Scientist: The target is a HigA2-like helix-turn-helix domain-containing protein.

Target sequence: MIIEESTGNVYDDIHSNDADEMLIKAQLAAKIGDVIKRRRLTQVKVAELTGLPQPKVSAMLKGQFRGISESKMLECLAKLGRDVRIVVGPARPRSTPGHVALEING

Starting minibinder: EKKLKEFKKNKKFRNLVKRMKKVLERAIKKNKGKPEFKEKVEVLEFYLDNLENMDAEDLVEVIAVILKHLRSLMSFEDFEELLKALKKIKKFLQ

The predicted pose of the binder on its target:
């Protein structure tokens, strides 16, 4: 019997903390890809420069982030010649929780 | 996992990905060249370039990111299209 299913899980997916993490990884992967393209690097050369195995480089650049950490992706940017600076902003009013976001300026 | 691979070969999956690509293309076209949206457009472009290489679980994550963080770049109609896509994917995964 096919019962029309509710859309109850849609809101869970939208408000997931995993979505916040995945946005940051997507931003990092997009920037890493841009750097690779502008430097005309092959994935073999990228693996050499970053120390990541070539299959992991390929997966990362295709949006398959579940096997790579944000810190490793930041290391990749650094090894590809980009400065990474982490800035902690001022306290928010009324002691509300802050937000973690990535800002890319180059 | 076997079910996910058969889903990717399915005509419905290919049509769903095609529709998602059109939504992303419209959002990119509308917002490209606007400096305030540069980073968000770049994320959309990254997703567009890789959408056909994604499995169903990847697509759920992509849609969730878009709906949570990138909604301002798309029309109400396209937002509803993504909600329909998410519903279909989650139904398949059950």
């Amino acid at each position: 019997m096919i019962i029309e299913e509710s859309t109850g899980n849609v809101y869970d997916d939208i408000h997931s903390n995993d979505a916040d993490e995945m946005l940051i990884k997507a931003q990092l992967a997009a920037k890493i890809g841009d750097v690779i393209k502008r430097r005309r690097l092959t994935q073999v050369k990228v693996a050499e420069l970053t120390g990541l195995p070539q299959p992991k480089v390929s997966a990362m650049l295709k949006g398959q982030f579940r096997g790579i950490s944000e810190s490793k992706m930041l290391e990749c940017l650094a090894k590809l010649g980009r400065d990474v600076r982490i800035v902690v902003g001022p306290a928010r009013p009324r002691s509300t929780p802050g937000h973690v976001a990535l800002e890319i300026n180059g | 996992e076997k079910k996910l691979k058969e889903f990717k070969k399915n005509k419905k999956f290919r049509n769903l990905v095609k529709r998602m690509k059109k939504v992303l293309e419209r959002a990119i076209k509308k917002n490209k060249g606007k400096p305030e949206f540069k980073e968000k457009v770049e994320v959309l472009e990254f997703y567009l370039d890789n959408l056909e290489n994604m499995d169903a679980e990847d697509l759920v994550e992509v849609i969730a990111v878009i709906l949570k963080h990138l909604r301002s770049l798309m029309s109400f109609e396209d937002f509803e299209e993504l909600l329909k896509a998410l519903k279909k994917i989650k139904k398949f995964l059950q």

All structures and binding effects here are computed predictions, not measurements.

The first variant changes V to Y at position 43, D to Y at 58 and V to F at 65. What happens?

Colleague: Both valines touch target L23, with V43 also meeting target Q27 and V65 meeting A19 and M22. Binder D58 forms a salt bridge with target R66. The variant scores far below the starting design, which remains the current lead. No reliable binding arrangement emerges. Rings may be too bulky for the valine sites, though losing the charge could also matter.

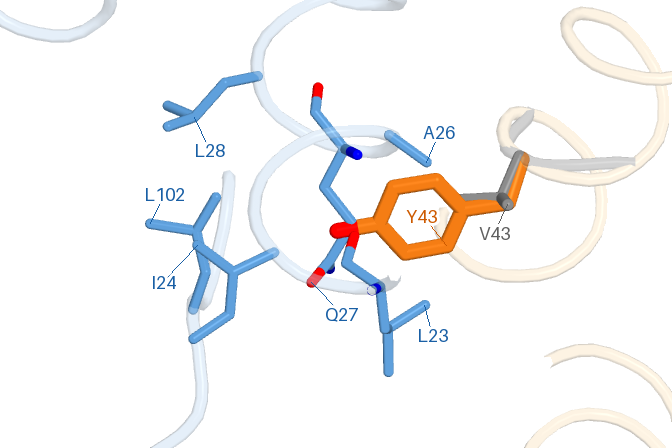
V to Y at position 43, overlaid on the earlier pose near target L23 and Q27, with the old side chain gray, the new orange and target residues blue. Only one of the repeated predictions is pictured each time, with dashes for its possible hydrogen bonds; the description keeps to bonds found in a majority of the models.

Scientist: What about E to M at position 39, D to Q at 55 and L to A at 86?

Colleague: E39 touches target E103 and hydrogen bonds to the I104 backbone, D55 pairs with target R66, and L86 touches target V10. The result is about level, so the lead stays. M39 keeps the packing and A86 meets target I14. The I104 bond, the D55 bridge and binder K68's bond to the target S16 backbone disappear, suggesting they contribute little.

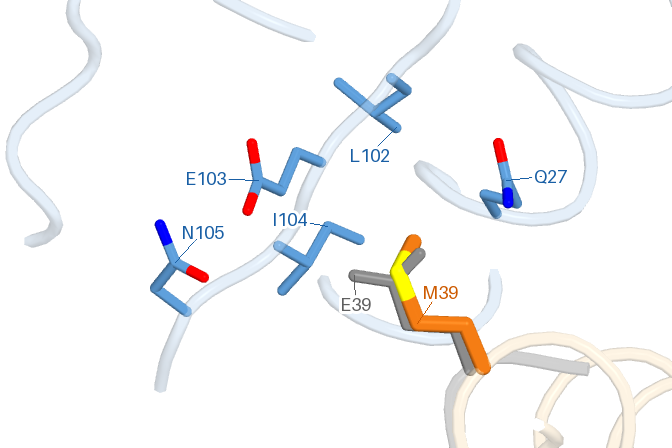
E to M at position 39, beside target E103 and I104.

Scientist: And F to W at position 46, N to E at 50, E to Y at 61 and L to D at 86?

Colleague: F46 sits among target A29, A30, L61, G63 and F65. N50 touches target K62, E61 meets target M22 and R66, and L86 covers target V10. The calculation strongly disfavors this variant and cannot place it confidently. An oversized ring at 46 or a charge beside V10 could be responsible.

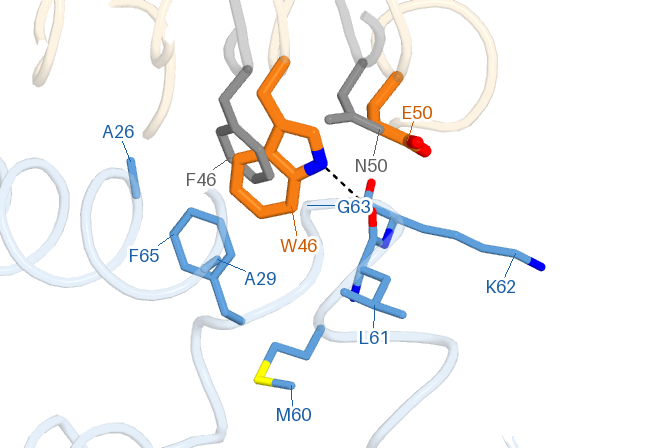
F to W at position 46 and N to E at 50, near target L61, K62 and F65.

Scientist: Next is M to W at position 54, H to Y at 69, K to L at 87 and K to T at 90.

Colleague: M54 and K87 only graze target K62 and T7. H69 hydrogen bonds to target D20 and touches L23, while K90 pairs with target D13. It scores far below the lead, without a dependable pose. Disturbing the partners of those aspartates may hurt, as may the added bulk.

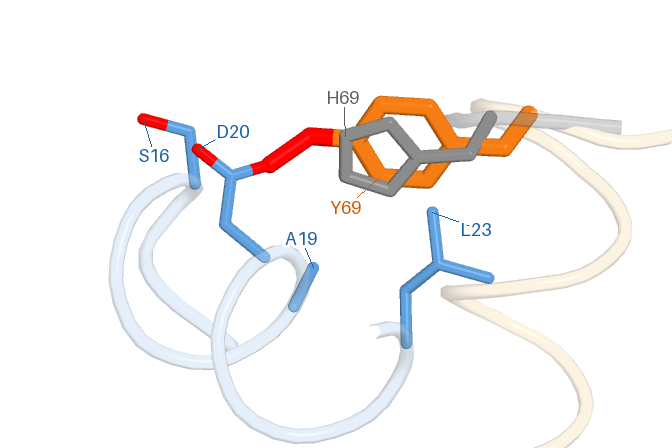
H to Y at position 69, near target D20 and L23.

Scientist: How about F to I at position 46, D to S at 55 and K to Y at 87?

Colleague: F46 occupies the hydrophobic patch around target L61, D55 pairs with target R66, and K87 is peripheral. The variant is disfavored, and its placement is uncertain. Branched isoleucine may cover that patch less well than a flat ring.

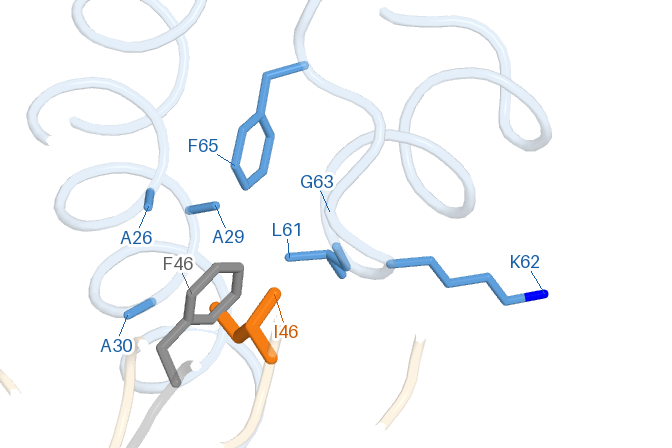
F to I at position 46, among target A29, A30, L61 and F65.

Scientist: Suppose K to Y at position 87 comes with D to E at 55 and K to N at 90.

Colleague: That alters the salt-bridge partners of target R66 and D13, plus the light contact with target T7. It roughly ties with the lead and is not kept. None of the new residues holds a steady contact, so both bridges look dispensable. Suspicion in the previous variant therefore falls on position 46.

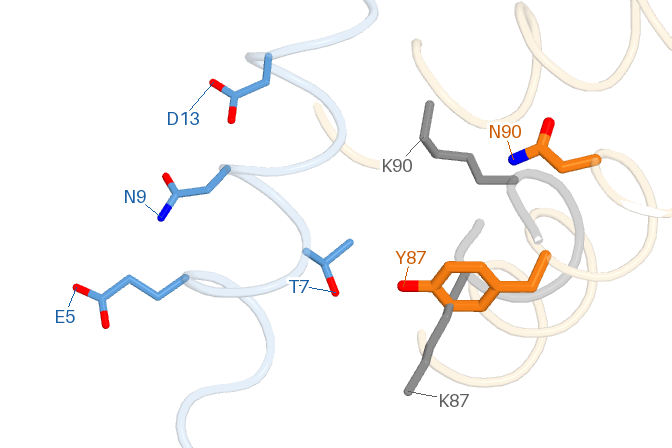
K to N at position 90 and K to Y at 87, near target T7, N9 and D13.

Scientist: What of K to P at position 2, N to Y at 53 and E to R at 57?

Colleague: K2 has no stable target contact, while N53 and E57 brush target Q64 and R66. This scores above the start and becomes the current lead. Y53 lies against target K62 and makes a backbone hydrogen bond with Q64. P2 and R57 add little contact, and binder E61 loses its bridge to target R66. The ring resting on lysine's hydrocarbon stretch is a plausible, though unisolated, source of the gain.

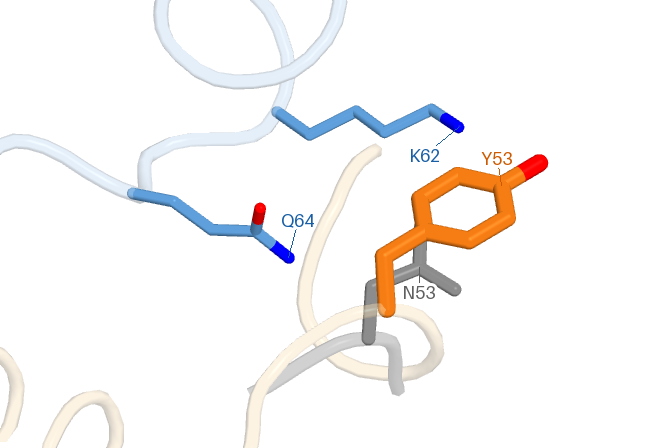
N to Y at position 53, beside target K62 and Q64.

Scientist: What does F to L at position 46 do alone?

Colleague: F46 spans the patch from target A29 to F65. Leucine scores far below the current lead, and no trustworthy pose is found. Hydrophobicity alone seems insufficient here: the patch probably needs the ring's breadth and flatness.

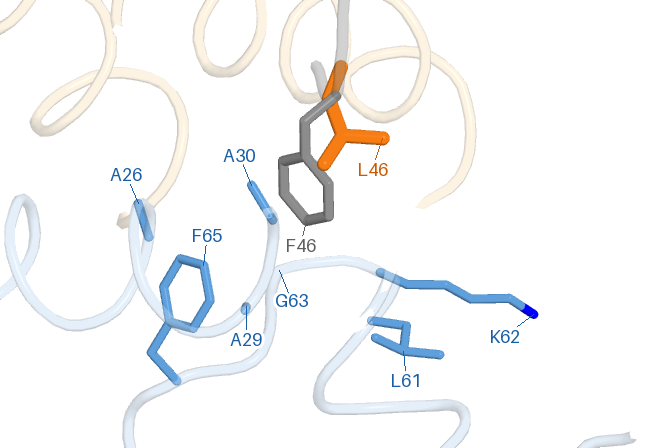
F to L at position 46, among target A29, A30, L61 and F65.

Scientist: And N to Y at position 50?

Colleague: In the current lead, N50 hydrogen bonds to the backbone of target L61 and touches K62. Tyrosine is heavily disfavored. Yet it keeps both interactions and adds packing against L61, while binder E61 regains its salt bridge. The contacts do not explain the drop.

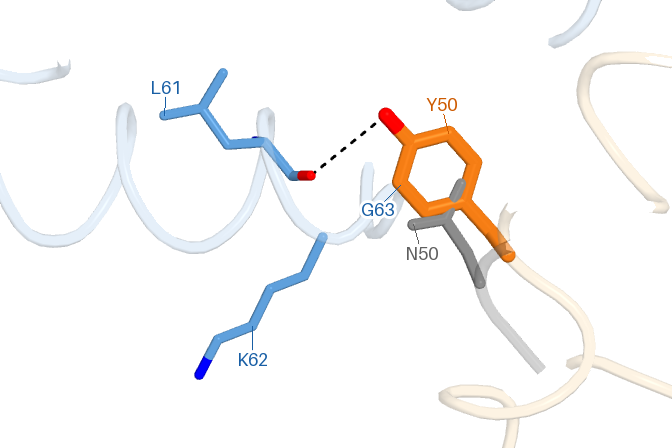
N to Y at position 50, beside target L61, K62 and G63.

Scientist: How does D to Q at position 55 fare by itself?

Colleague: This loop aspartate pairs with target R66. The calculation is indifferent, and the lead keeps D55. Glutamine makes no lasting contact, but binder E61 picks up a bridge to R66, so nearby acids may stand in for one another.

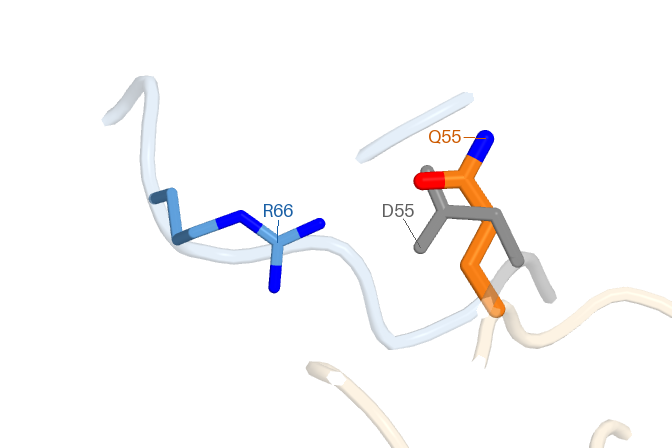
D to Q at position 55, near target R66.

Scientist: Take E to S at position 1, Y to F at 53, E to T at 61 and S to K at 72.

Colleague: E1 and S72 lack steady target contacts. Y53 meets target K62 and Q64, and E61 rests on target M22. The variant is favored, and all its changes enter the current lead. F53 and T61 preserve those contacts, and binder E39 gains a hydrogen bond to target Q27. Threonine may relieve repulsion, since E61 lies near target D18 in the starting model, but no change is isolated.

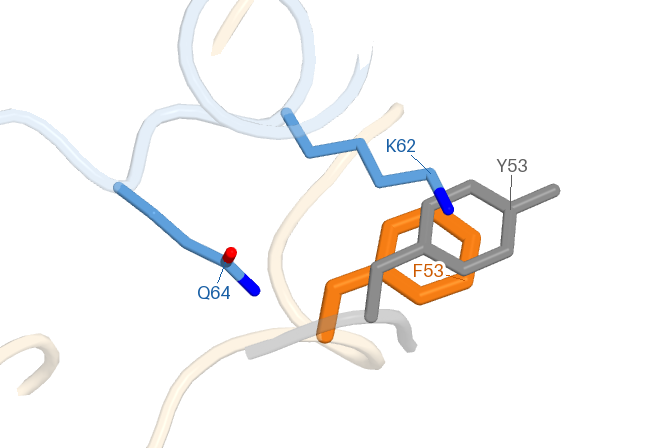
Y to F at position 53, beside target K62 and Q64.

Scientist: Then F to W at position 53, R to D at 57, D to Y at 58 and L to V at 86?

Colleague: F53 lies on target K62, R57 and D58 sit by target R66, and L86 touches target V10. This scores below the lead. The binder shifts: W53 moves to target G33 and L61, and Y58 to target G63 and Q64, while V86 stays on V10. Binder N50 and T61 lose their packing on target K62 and M22. Larger rings or the missing D58 salt bridge may drive the shift.

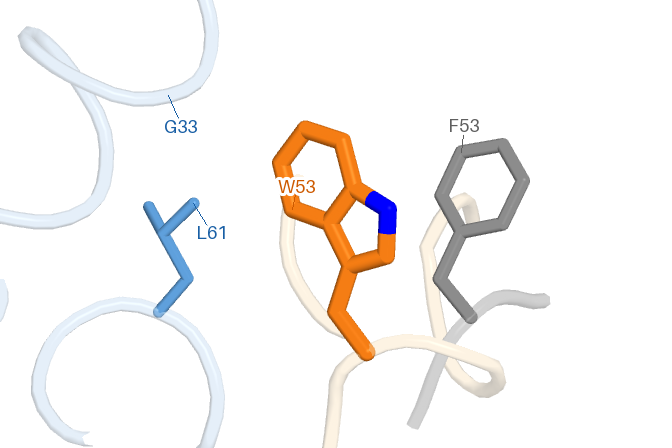
F to W at position 53, near target G33 and L61, with the old binder overlaid on the new pose.

Scientist: What about E to K at position 42 with F to Y at 53?

Colleague: E42 skims target A30, and F53 meets target K62 and Q64. The calculation favors the pair, making it the current lead. Y53 keeps the same contacts, K42 sits near the like-charged target R38, binder K90 gains packing on target N9, and binder E39 loses its bond to target Q27. These contacts offer no clear explanation.

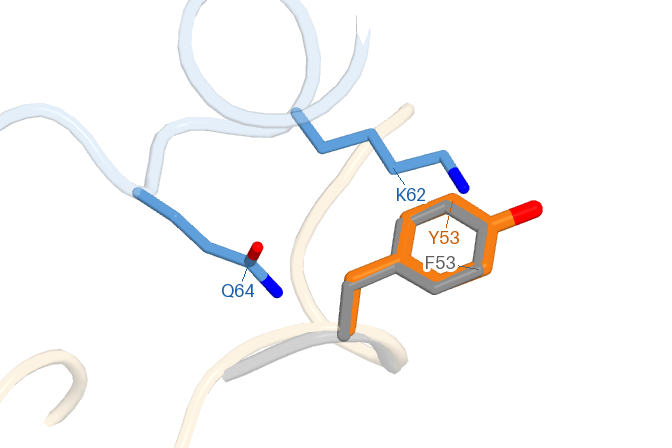
F to Y at position 53, beside target K62 and Q64.

Scientist: Now A to V at position 64, H to I at 69 and K to S at 91.

Colleague: A64 touches target D13, H69 bonds to target D20 and touches L23, and K91 has no regular partner. The variant scores below the lead. V64 meets target A19 and M22, while binder V65 loses A19. I69 retains L23 but cannot hydrogen bond through its side chain. That loss, or crowding at 64, may outweigh a new bridge between binder K42 and target D34.

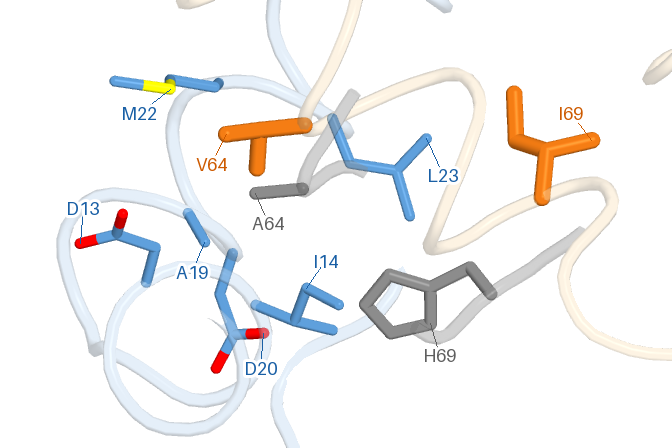
A to V at position 64 and H to I at 69, near target D13, A19, D20 and L23.

Scientist: And Y to V at position 47, N to S at 50 and Q to Y at 94?

Colleague: Y47 rests on target A26, N50 bonds to the target L61 backbone, and Q94 has no steady partner. This combination is disfavored. V47 loses contact, S50 touches target K62 without the backbone bond, and Y94 adds no contact. Binder V43 also leaves target L23. The shorter side chains probably lack the necessary reach.

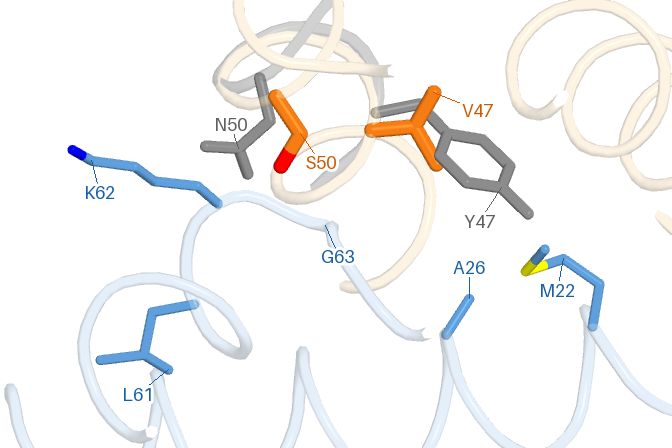
N to S at position 50 and Y to V at 47, near target A26, L61 and K62.

Scientist: Consider V to I at positions 43 and 65, N to D at 50 and A to Y at 64.

Colleague: The valines flank target L23, N50 bonds to target L61, and A64 touches target D13. It scores far below the lead, with no convincing docked arrangement. Extra bulk may hold the helices apart, and aspartate lacks asparagine's hydrogen bond donor. These possible causes cannot be separated.

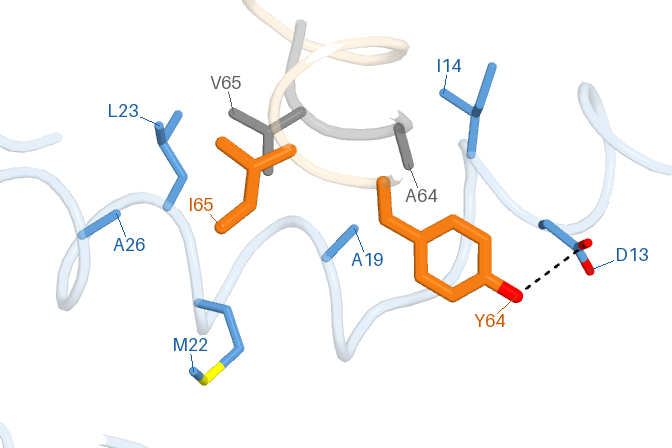
V to I at position 65 and A to Y at 64, near target D13, A19, M22 and L23.

Scientist: What about just N to K at position 50?

Colleague: Again, N50 bonds to the target L61 backbone beside K62. Lysine is disfavored. It touches both residues but loses the hydrogen bond, and its positive charge may be unwelcome beside another lysine.

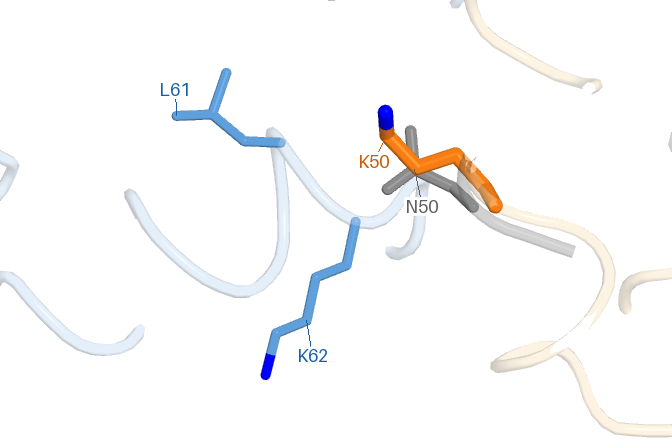
N to K at position 50, beside target L61 and K62.

Scientist: And Y to V at position 47 with A to L at 64?

Colleague: Y47 covers target A26, and A64 meets target D13. The pair scores below the lead. L64 reaches target D13 and I14, but V47 again loses contact, and binder V43 and V65 lose target L23 and A19, respectively. New contacts along target G63 to F65 apparently do not make up for looser packing on the helix.

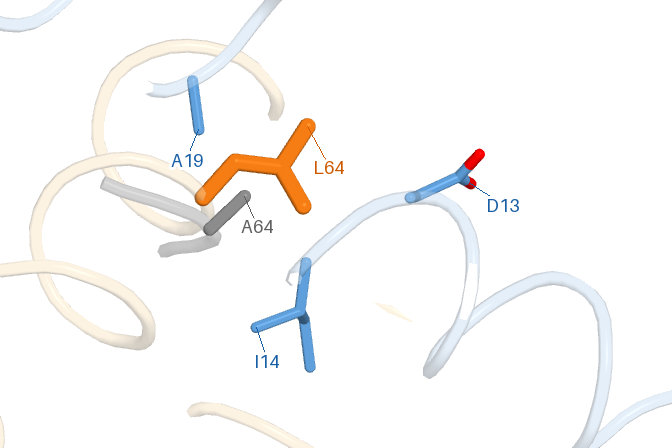
A to L at position 64, near target D13, I14 and A19.

Scientist: What does Y to F at position 47 do?

Colleague: Y47 lies against target A26, and this removes only its hydroxyl. It scores above the lead and is kept. F47 touches target M22 as well as A26, binder F46 gains A26, and binder T61 gains target D18. A ring without a polar tip probably settles better onto this nonpolar surface.

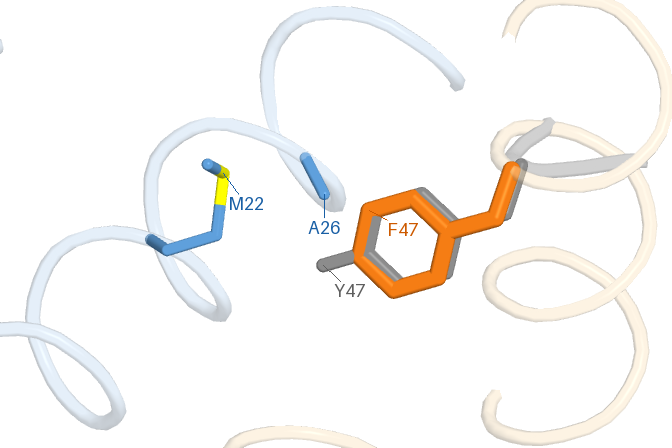
Y to F at position 47, beside target M22 and A26.

Scientist: Which design is best overall?

Colleague: That last variant, which scores far above the start and has a confidently predicted interface. It carries S1, P2, K42, F47, Y53, R57, T61 and K72.

Final sequence: SPKLKEFKKNKKFRNLVKRMKKVLERAIKKNKGKPEFKEKVKVLEFFLDNLEYMDARDLVTVIAVILKHLRKLMSFEDFEELLKALKKIKKFLQ

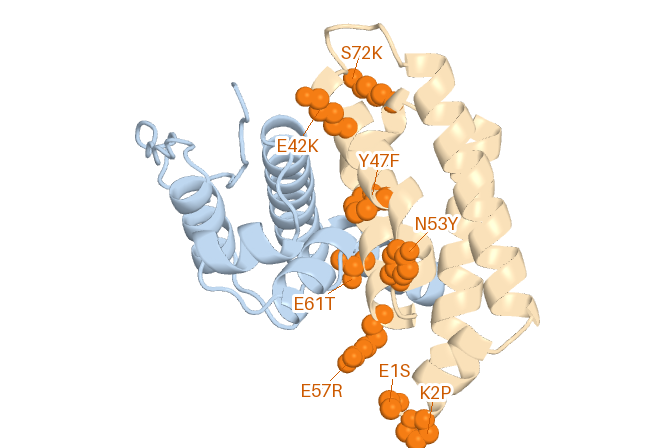
The final complex, with the target pale blue, the binder pale orange and side chains that differ from the start as orange spheres.

Scientist: So what does this target want from a binder?

Colleague: The predictions favor a hydrophobic center on the binder's third and fourth helices: phenylalanine at 46 against target A29, A30, L61 and F65, phenylalanine at 47 over target M22 and A26, and compact valines at 43 and 65 around target L23. They prefer asparagine at 50 for the target L61 backbone.

On evidence from combined changes only, they also favor tyrosine or phenylalanine at 53 against target K62, threonine at 61 near target D18, aspartate at 58 for target R66, and histidine at 69 for target D20. The salt bridges from binder 55 and 90 appear optional.

They disfavor leucine at 46 and tyrosine or lysine at 50, along with combinations that shorten 47 or enlarge 43, 64 or 65.